# Nanobody design against a Bacteroidaceae DUF3836 protein

The target is a DUF3836 domain-containing protein from Bacteroidaceae, possibly a single domain of it. Its sequence is: MKATNLFKALAFSVLTLVSALNTEAKAQDNFITNDEVKNNLVVSRTIYKLDGNYLHNHIRYEFAYDEQNRLICKTANKWDGTSDKWEPYFQMTYRYEAGEIIMNYARWNESNHSYSKDMQQSVYALDEDNTPVVCQTVDKTVSMAEHK

The binder is a nanobody, numbered sequentially along the chain. The starting design is: QVQLQESGGGLVQPGGSLRLSCAASGLTFSIATAGWFRQAPGKEREFVAMIFRSTGSTDYADSVKGRFTISRDNGKNTVYLQMDSLKPEDTAVYYCAASTTYLGAFIDEFDYESWGQGTQVTVSS

Computed backbone of the complex, before any changes:
């Protein structure tokens, strides 16, 4: 499908990110968010934990988009205060096919310094309003040929 | 508005079991992804388990896989965490969380908009 569902898919992705940021404050801590924006798209988001008058690094997201401004990659890094370094945490990729969104997630594996090959894949069927209504979690290595 | 209330925490010996419950009001678990997170003293809050909204697909942190089971009872609007073979390393405050978001990484705490106040689980050494 060419661009039939682009607008709705883009709006859905942006809303998802905003919703996640709006809810963390109820859990425990004061969190402060800083967004880097290019061409009206958030390309990086850093979340800081507020401790007294000081901000401490917590988690940083980097976002990539296709030429239709749809989210295709979300990479998360978590701050390790012991090493004073950002460490890889997880990566999400998104593919848009006719009537479906195929989401793959992979956790960072410290022992081999790569994202896990045991990624889980979720396939979301879209209704006529481009709202995801079905999700299947499948083994990544087989799922694309058999996800019907 | 939305309220999540955890219960079932307590003190247990290593190798023991506990079942945590999370009851919701103002939100319906049949249409929300539910998650359990935990925070040990001096540590950052970490993902434990999640159950996806409509399909009931689940995921677990590697450290609890095979020992913990998340489940959902839509009739009681309640999510459970069955914790078996408990270890001292499982000692933490356990939090229930919920999300109406579709395309989240539900190991990520920032993809959940609703949170409970937490329940203490202590596994004696």
């Amino acid at each position: 499908m060419k661009a039939t569902n682009l607008f709705k898919a883009l709006a859905f992705s942006v809303l998802t990110l905003v919703s996640a940021l709006n809810t963390e404050a109820k859990a425990q801590d004061n969190f402060i968010t800083n967004d880097e924006v290019k061409n009206n798209l958030v390309v990086s988001r850093t979340i800081y934990k507020l401790d007294g008058n000081y901000l401490h690094n917590h988690i940083r997201y980097e976002f990539a988009y296709d030429e239709q401004n749809r989210l295709i990659c979300k990479t998360a890094n978590k701050w390790d205060g012991t090493s004073d370094k950002w460490e890889p945490y997880f990566q999400m990729t998104y593919r848009y096919e006719a009537g479906e969104i195929i989401m793959n997630y992979a956790r960072w594996n410290e022992s081999n310094h790569s994202y896990s090959k045991d990624m889980q894949q979720s396939v979301y069927a879209l209704d006529e309003d481009n709202t995801p209504v079905v999700c299947q979690t499948v083994d990544k290595t087989v799922s694309m040929a058999e996800h019907k | 508005q939305v309220q999540l209330q955890e219960s079932g925490g307590g003190l247990v010996q290593p190798g023991g079991s506990l079942r945590l419950s999370c009851a919701a009001s103002g939100l319906t678990f049949s249409i929300a992804t539910a998650g359990w997170f935990r925070q040990a003293p001096g540590k950052e809050r970490e993902f434990v388990a999640m159950i996806f909204r409509s399909t009931g697909s689940t995921d677990y942190a590697d450290s609890v896989k095979g020992r913990f089971t998340i489940s959902r009872d839509n009739g009681k609007n309640t999510v459970y965490l069955q914790m078996d073979s408990l270890k001292p390393e499982d000692t933490a405050v356990y939090y229930c969380a919920a999300s109406t978001t579709y395309l989240g990484a539900f190991i990520d705490e920032f993809d959940y908009e609703s949170w409970g106040q937490g329940t203490q689980v202590t596994v004696s050494s």

Structures and outcomes here are computed: each variant is judged by how a structure prediction model rates its interface, not by a measurement.

In the starting model, the nanobody lies mostly against target strands, with CDR3 doing much of the work. Binder F110 fills a pocket formed by target F31, I47, H58 and I59. Beside it, binder D111 pairs with target K74, and D108 hydrogen-bonds to target Y61. Binder A105 sits on target F90 and M92, L103 on Y94, I101 and Y124, and Y102 on T131 and P132. CDR2 adds F52 and T55 near the target's C135, while binder D62 forms a salt bridge with target R107.

## F52N

The first candidate changes F52 in CDR2, whose aromatic ring rests on target Y124 and C135. Asparagine is smaller and polar.

The predicted effect of F52N on binding is favorable, and N52 joins the working design. The new side chain makes no steady contact of its own, so the contacts don't explain the gain. Perhaps a greasy ring is simply a poor fit at this spot.

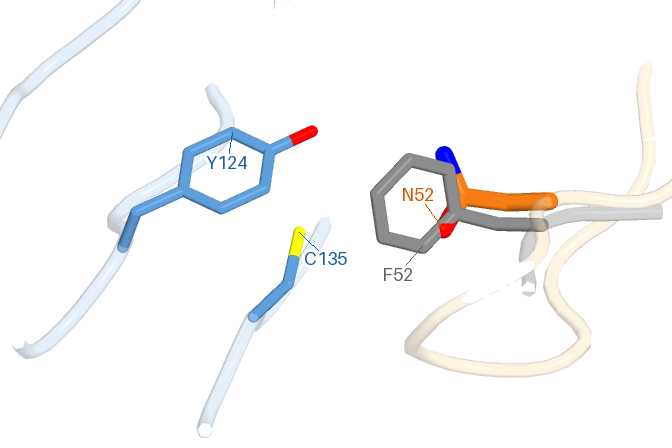
Close-up of F52N, with the old side chain in gray, the new one in orange, and target residues Y124 and C135 in blue. Here and below, any dashes link polar atoms that lie close in one sampled model; the text counts only contacts that most of the models share.

## A105I

A105, in CDR3, is a small residue packed against target F90, M92 and Y105. The mutation swaps it for a larger, branched hydrophobic one.

The A105I change is predicted to hurt binding badly, and A105 stays. The model no longer places the interface with confidence. Isoleucine is probably too bulky for the space alanine fills.

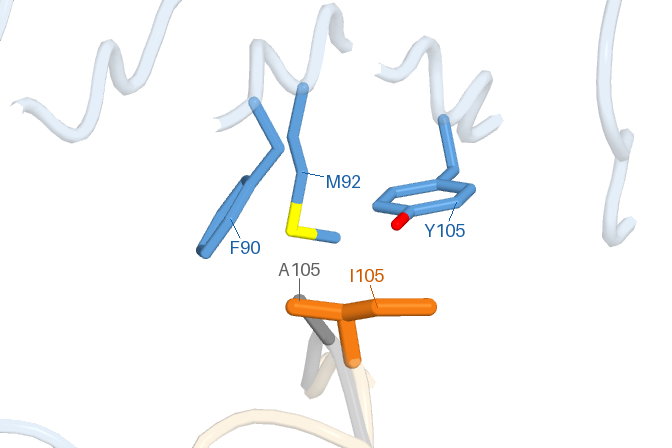
Close-up of A105I, with target residues F90, M92 and Y105.

## F110M

F110 is the CDR3 ring surrounded by target F31, I47, H58 and I59. Methionine keeps the hydrophobic character but is flexible and not aromatic.

Honestly, the F110M mutant looks like a large step backward in predicted binding, and F110 is kept. Again the model finds no placement it trusts. The pocket likely favors a flat, rigid ring over a floppy chain.

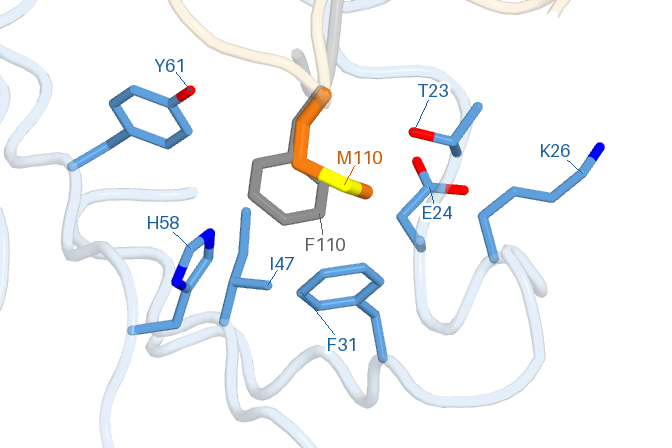
Close-up of F110M, with target residues T23, E24, K26, F31, I47, H58 and Y61.

## T55V, T101N and I107F

This candidate carries three mutations. In CDR2, T55 lies loosely near target C135, Q136 and T137. In CDR3, T101 has no steady contact, while I107 packs on target Y89, F90, Y105 and R107 and its backbone hydrogen-bonds to Y89.

Per the model, the trio probably enhances recognition of the target, and all three mutations are carried forward. F107 packs on target F90 and Y105 but gives up the backbone bond. The pose shifts: binder D59 and D62 lose their salt bridges with target R107, while binder E44 gains one with K78. Ring-on-ring packing by F107 may help, but the three mutations can't be separated.

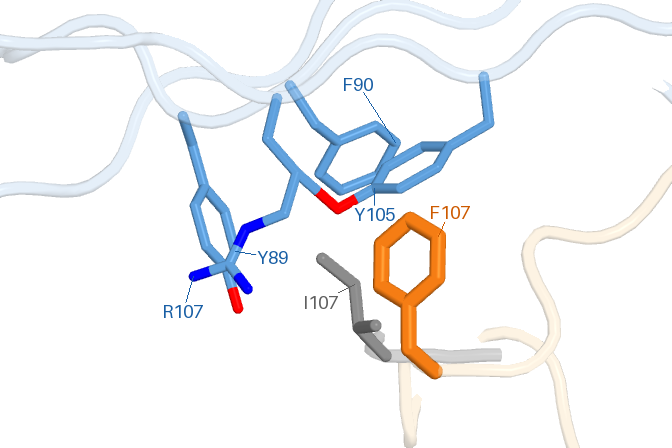
Close-up of I107F, with target residues Y89, F90, Y105 and R107.

## S54K, Y102P and F106P

Three more mutations arrive together. S54, in CDR2, sits at the edge of target P132 and V133. In CDR3, Y102 packs on target I101, Y124 and P132 and makes a backbone hydrogen bond to Y124, while F106 packs on Q120.

Set against the working design, this variant is predicted to bind less well, and none of the three is kept. K54 does gain a salt bridge with target D127, but P102 holds only P132, P106 touches nothing steadily, and binder A105 and D108 both lose F90. The lost CDR3 contacts may outweigh the new charge pair; which mutation is to blame stays open.

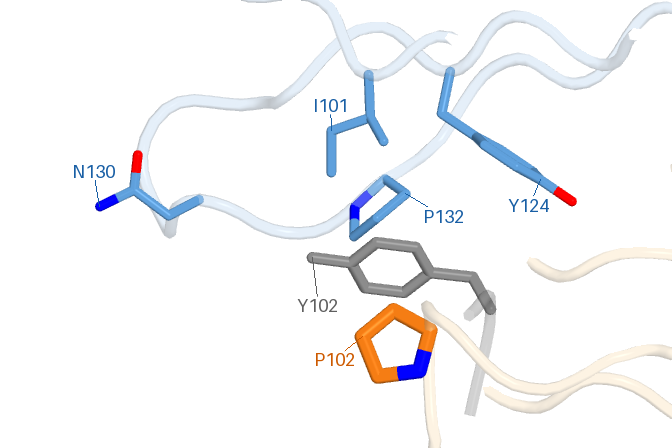
Close-up of Y102P, with target residues I101, Y124, N130 and P132.

## F29S, S54K and E113S

S54K returns with two new partners. F29 in CDR1 and E113 in CDR3 have no steady target contact, and S54 still skirts P132 and V133.

Per the model, binding moves downward relative to the working design, so all three are dropped. K54 now only grazes target T131 and V133, without a salt bridge, and S113 comes near T23. The pose shifts and binder Y102 leaves I101. These small changes don't clearly explain the drop, nor say which mutation causes it.

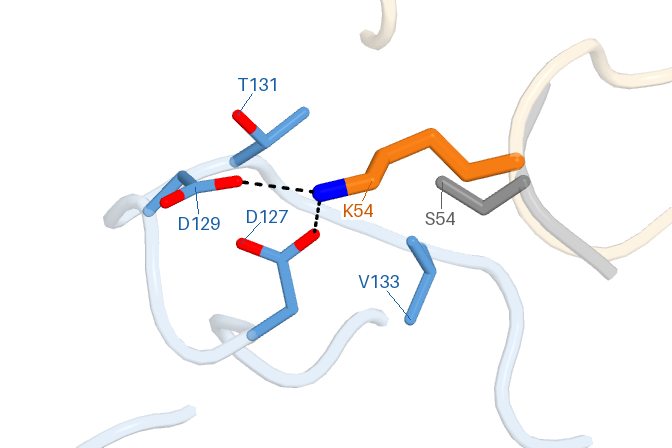
Close-up of S54K, with the old binder laid onto the new pose and target residues D127, D129, T131 and V133.

## D111G

D111, in CDR3, forms a salt bridge with target K74. Glycine has no side chain to replace it.

The predicted effect of D111G on binding is strongly detrimental, and D111 remains. The salt bridge is gone, the pose shifts, and neighboring CDR3 residues lose contacts with target Y124, I101 and F90. Leaving the lysine without its acidic partner is the likely cause.

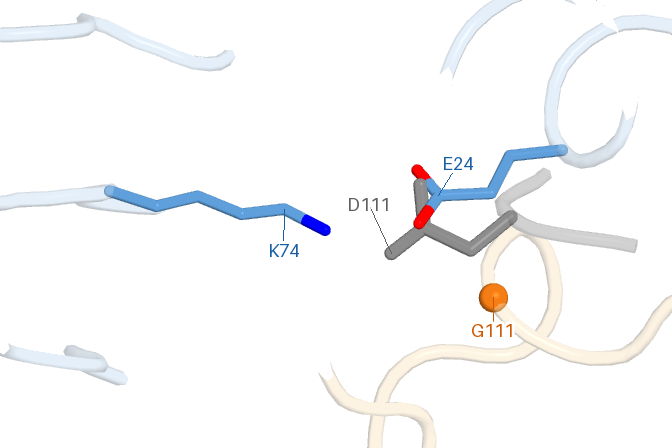
Close-up of D111G, with target residues E24 and K74.

## Y102K

Y102 is tested alone here. It still packs on target I101, Y124 and P132 and keeps its backbone bond to Y124. Lysine offers a long, charged chain instead of a ring.

The Y102K change is predicted to hurt binding, and Y102 stays. K102 packs only on target T131, and binder L103 loses its packing on Y94. A charged chain probably suits this largely hydrophobic patch poorly.

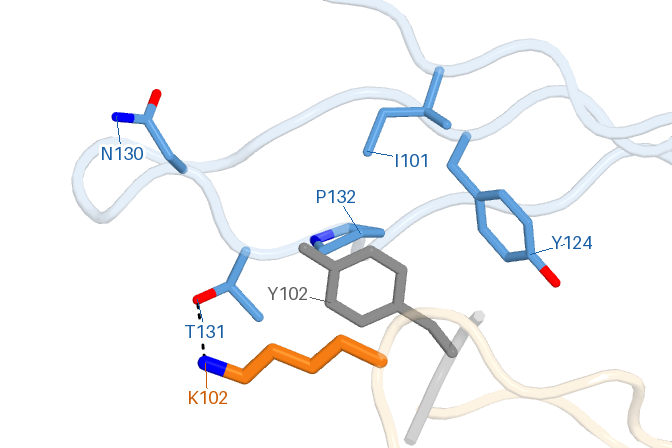
Close-up of Y102K, with target residues I101, Y124, N130, T131 and P132.

## L103A

Next door, L103 packs on target Y94 and I101 and makes a backbone hydrogen bond to Y94. Alanine trims the side chain.

Honestly, the L103A mutant looks like a step backward in predicted binding, and L103 is retained. The backbone bond survives, but I101 is no longer reached, probably because alanine is too short.

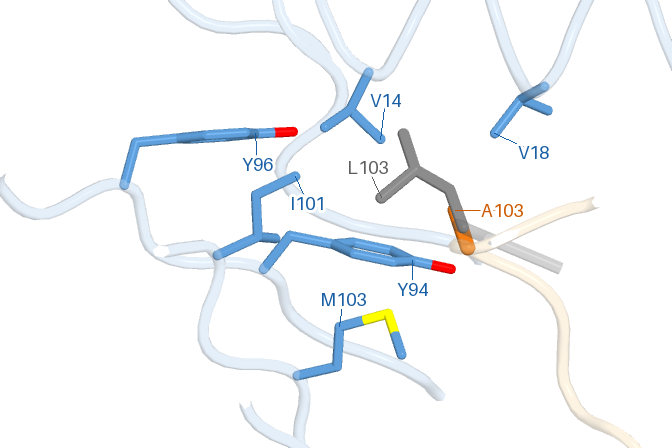
Close-up of L103A, with target residues V14, V18, Y94, Y96, I101 and M103.

## Y102W

Back at Y102, this mutation trades one aromatic side chain for a larger one over the same target trio of I101, Y124 and P132.

Per the model, Y102W probably impairs recognition of the target, and Y102 stays. W102 packs on all three residues but loses the backbone bond to Y124, a plausible cost of its extra bulk.

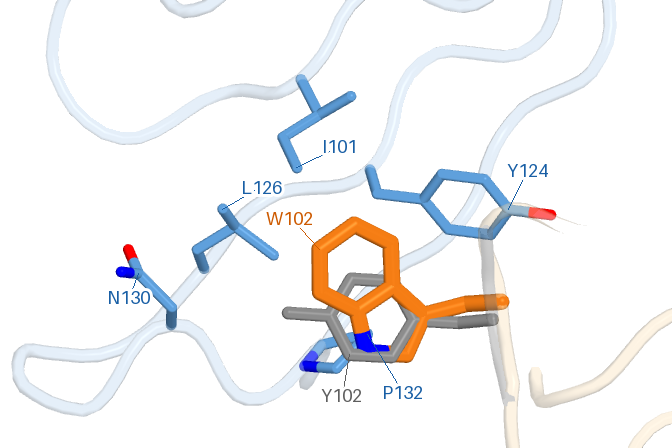
Close-up of Y102W, with target residues I101, Y124, L126, N130 and P132.

## N52Y

N52, now packing on target C135, is changed to tyrosine, which restores a ring at this CDR2 position but adds a hydroxyl.

Set against the working design, the N52Y variant is predicted to bind less well, and N52 stays. Y52 packs on target Y124 and C135 and even hydrogen-bonds to Y124, so the listed contacts don't explain the loss.

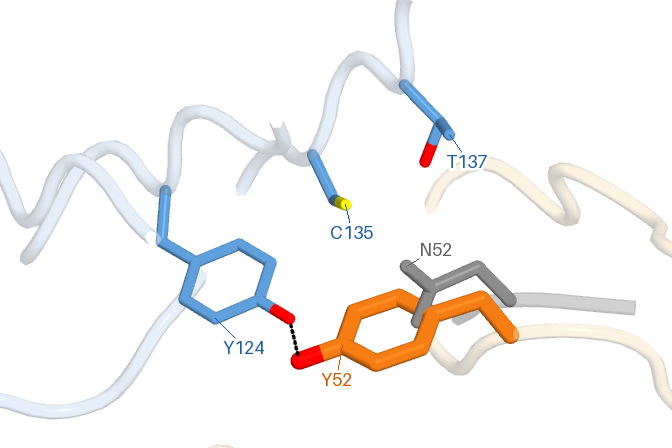
Close-up of N52Y, with target residues Y124, C135 and T137.

## Y102P

Proline at 102 now comes alone, replacing the tyrosine that packs on target I101, Y124 and P132.

Per the model, binding moves upward relative to the working design, and P102 is carried forward. It keeps the backbone bond to target Y124 and packs on Y124 and P132. The pose shifts, so that binder N52 hydrogen-bonds to S122 and packs on V134, while R53 packs on Y124. Proline's rigidity may help hold this arrangement.

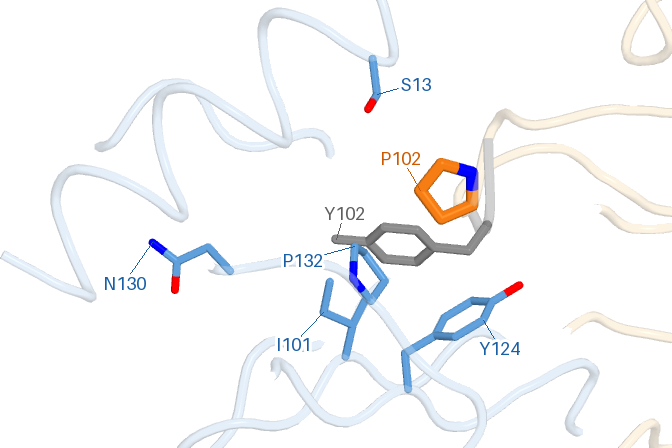
Close-up of Y102P, with target residues S13, I101, Y124, N130 and P132.

## P102A

Alanine replaces P102, removing the ring that stiffens the backbone beside target Y124 and P132.

The predicted effect of P102A on binding is strongly detrimental, and P102 stays. A102 keeps the same direct contacts, but the pose shifts and binder N52 loses S122, Y124 and V134. The loss of rigidity is a reasonable suspect.

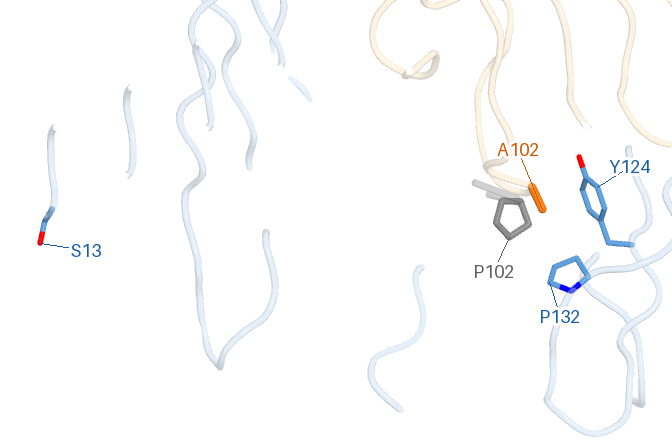
Close-up of P102A, with target residues S13, Y124 and P132.

## L103I

L103 still packs on target Y94 and I101 and holds its backbone bond to Y94. Isoleucine is equally greasy but branches closer to the backbone.

The L103I change is predicted to hurt binding badly, and L103 is kept. I103 touches more residues, adding Y124 and P132, yet loses the backbone bond, and N52 loses its hydrogen bonds. The different branching may be enough to disturb the fit.

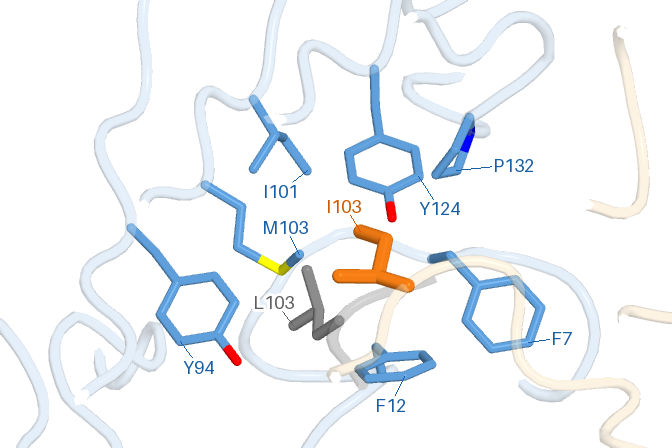
Close-up of L103I, with target residues F7, F12, Y94, I101, M103, Y124 and P132.

## E113S

E113, near the end of CDR3, lies loosely by target E24, a residue of like charge. Serine is smaller and neutral.

Honestly, the E113S mutant looks like a large step backward in predicted binding, and E113 remains. The pose shifts, and binder N52 and R53 lose contacts with S122 and Y124. Easing a like-charge approach might have been expected to help, so the direct contacts offer no explanation.

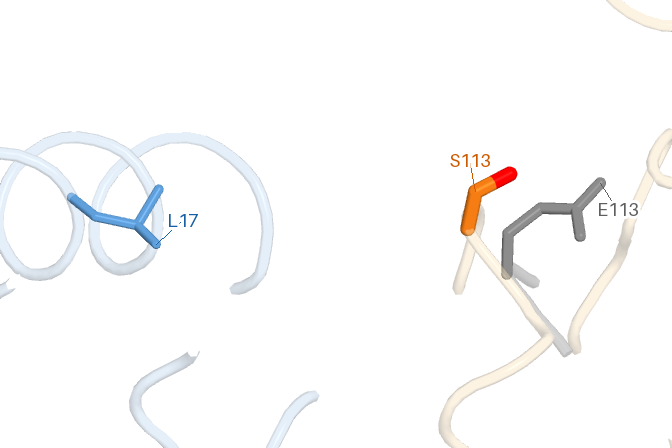
Close-up of E113S, with target residue L17.

## The final design

The best design carries F52N, T55V, T101N, Y102P and I107F, and is predicted to bind far better than the start. Its sequence is: QVQLQESGGGLVQPGGSLRLSCAASGLTFSIATAGWFRQAPGKEREFVAMINRSVGSTDYADSVKGRFTISRDNGKNTVYLQMDSLKPEDTAVYYCAASTNPLGAFFDEFDYESWGQGTQVTVSS

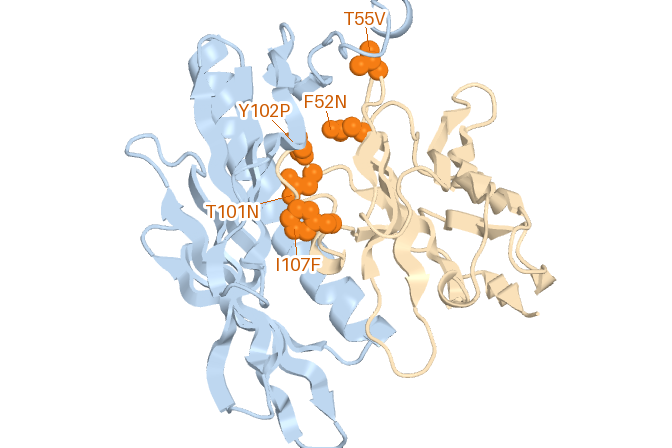
The whole final complex, with the target in pale blue, the binder in pale orange, and the side chains that differ from the start as orange spheres.

## What this target wants from a binder

The predictions favor a CDR3 that matches the target closely. Position 110 wants an aromatic ring for the pocket around target F31, I47, H58 and I59, and position 111 wants an acid for K74. Position 105 should stay small beneath F90 and M92. Position 103 wants leucine specifically: alanine and isoleucine both fare worse.

At 102, proline is favored over tyrosine, tryptophan, lysine and alanine, though it also appeared in a losing trio. At 52, asparagine beats both aromatic residues tried. F107 is promising but was never separated from V55 and N101. E113 is worth keeping, even without a clear reason. S54K appears only in losing combinations, so caution is sensible but its own effect is unknown.

Above all, avoid judging a mutation by its direct contacts alone: several losing variants keep or add them while the pose shifts elsewhere.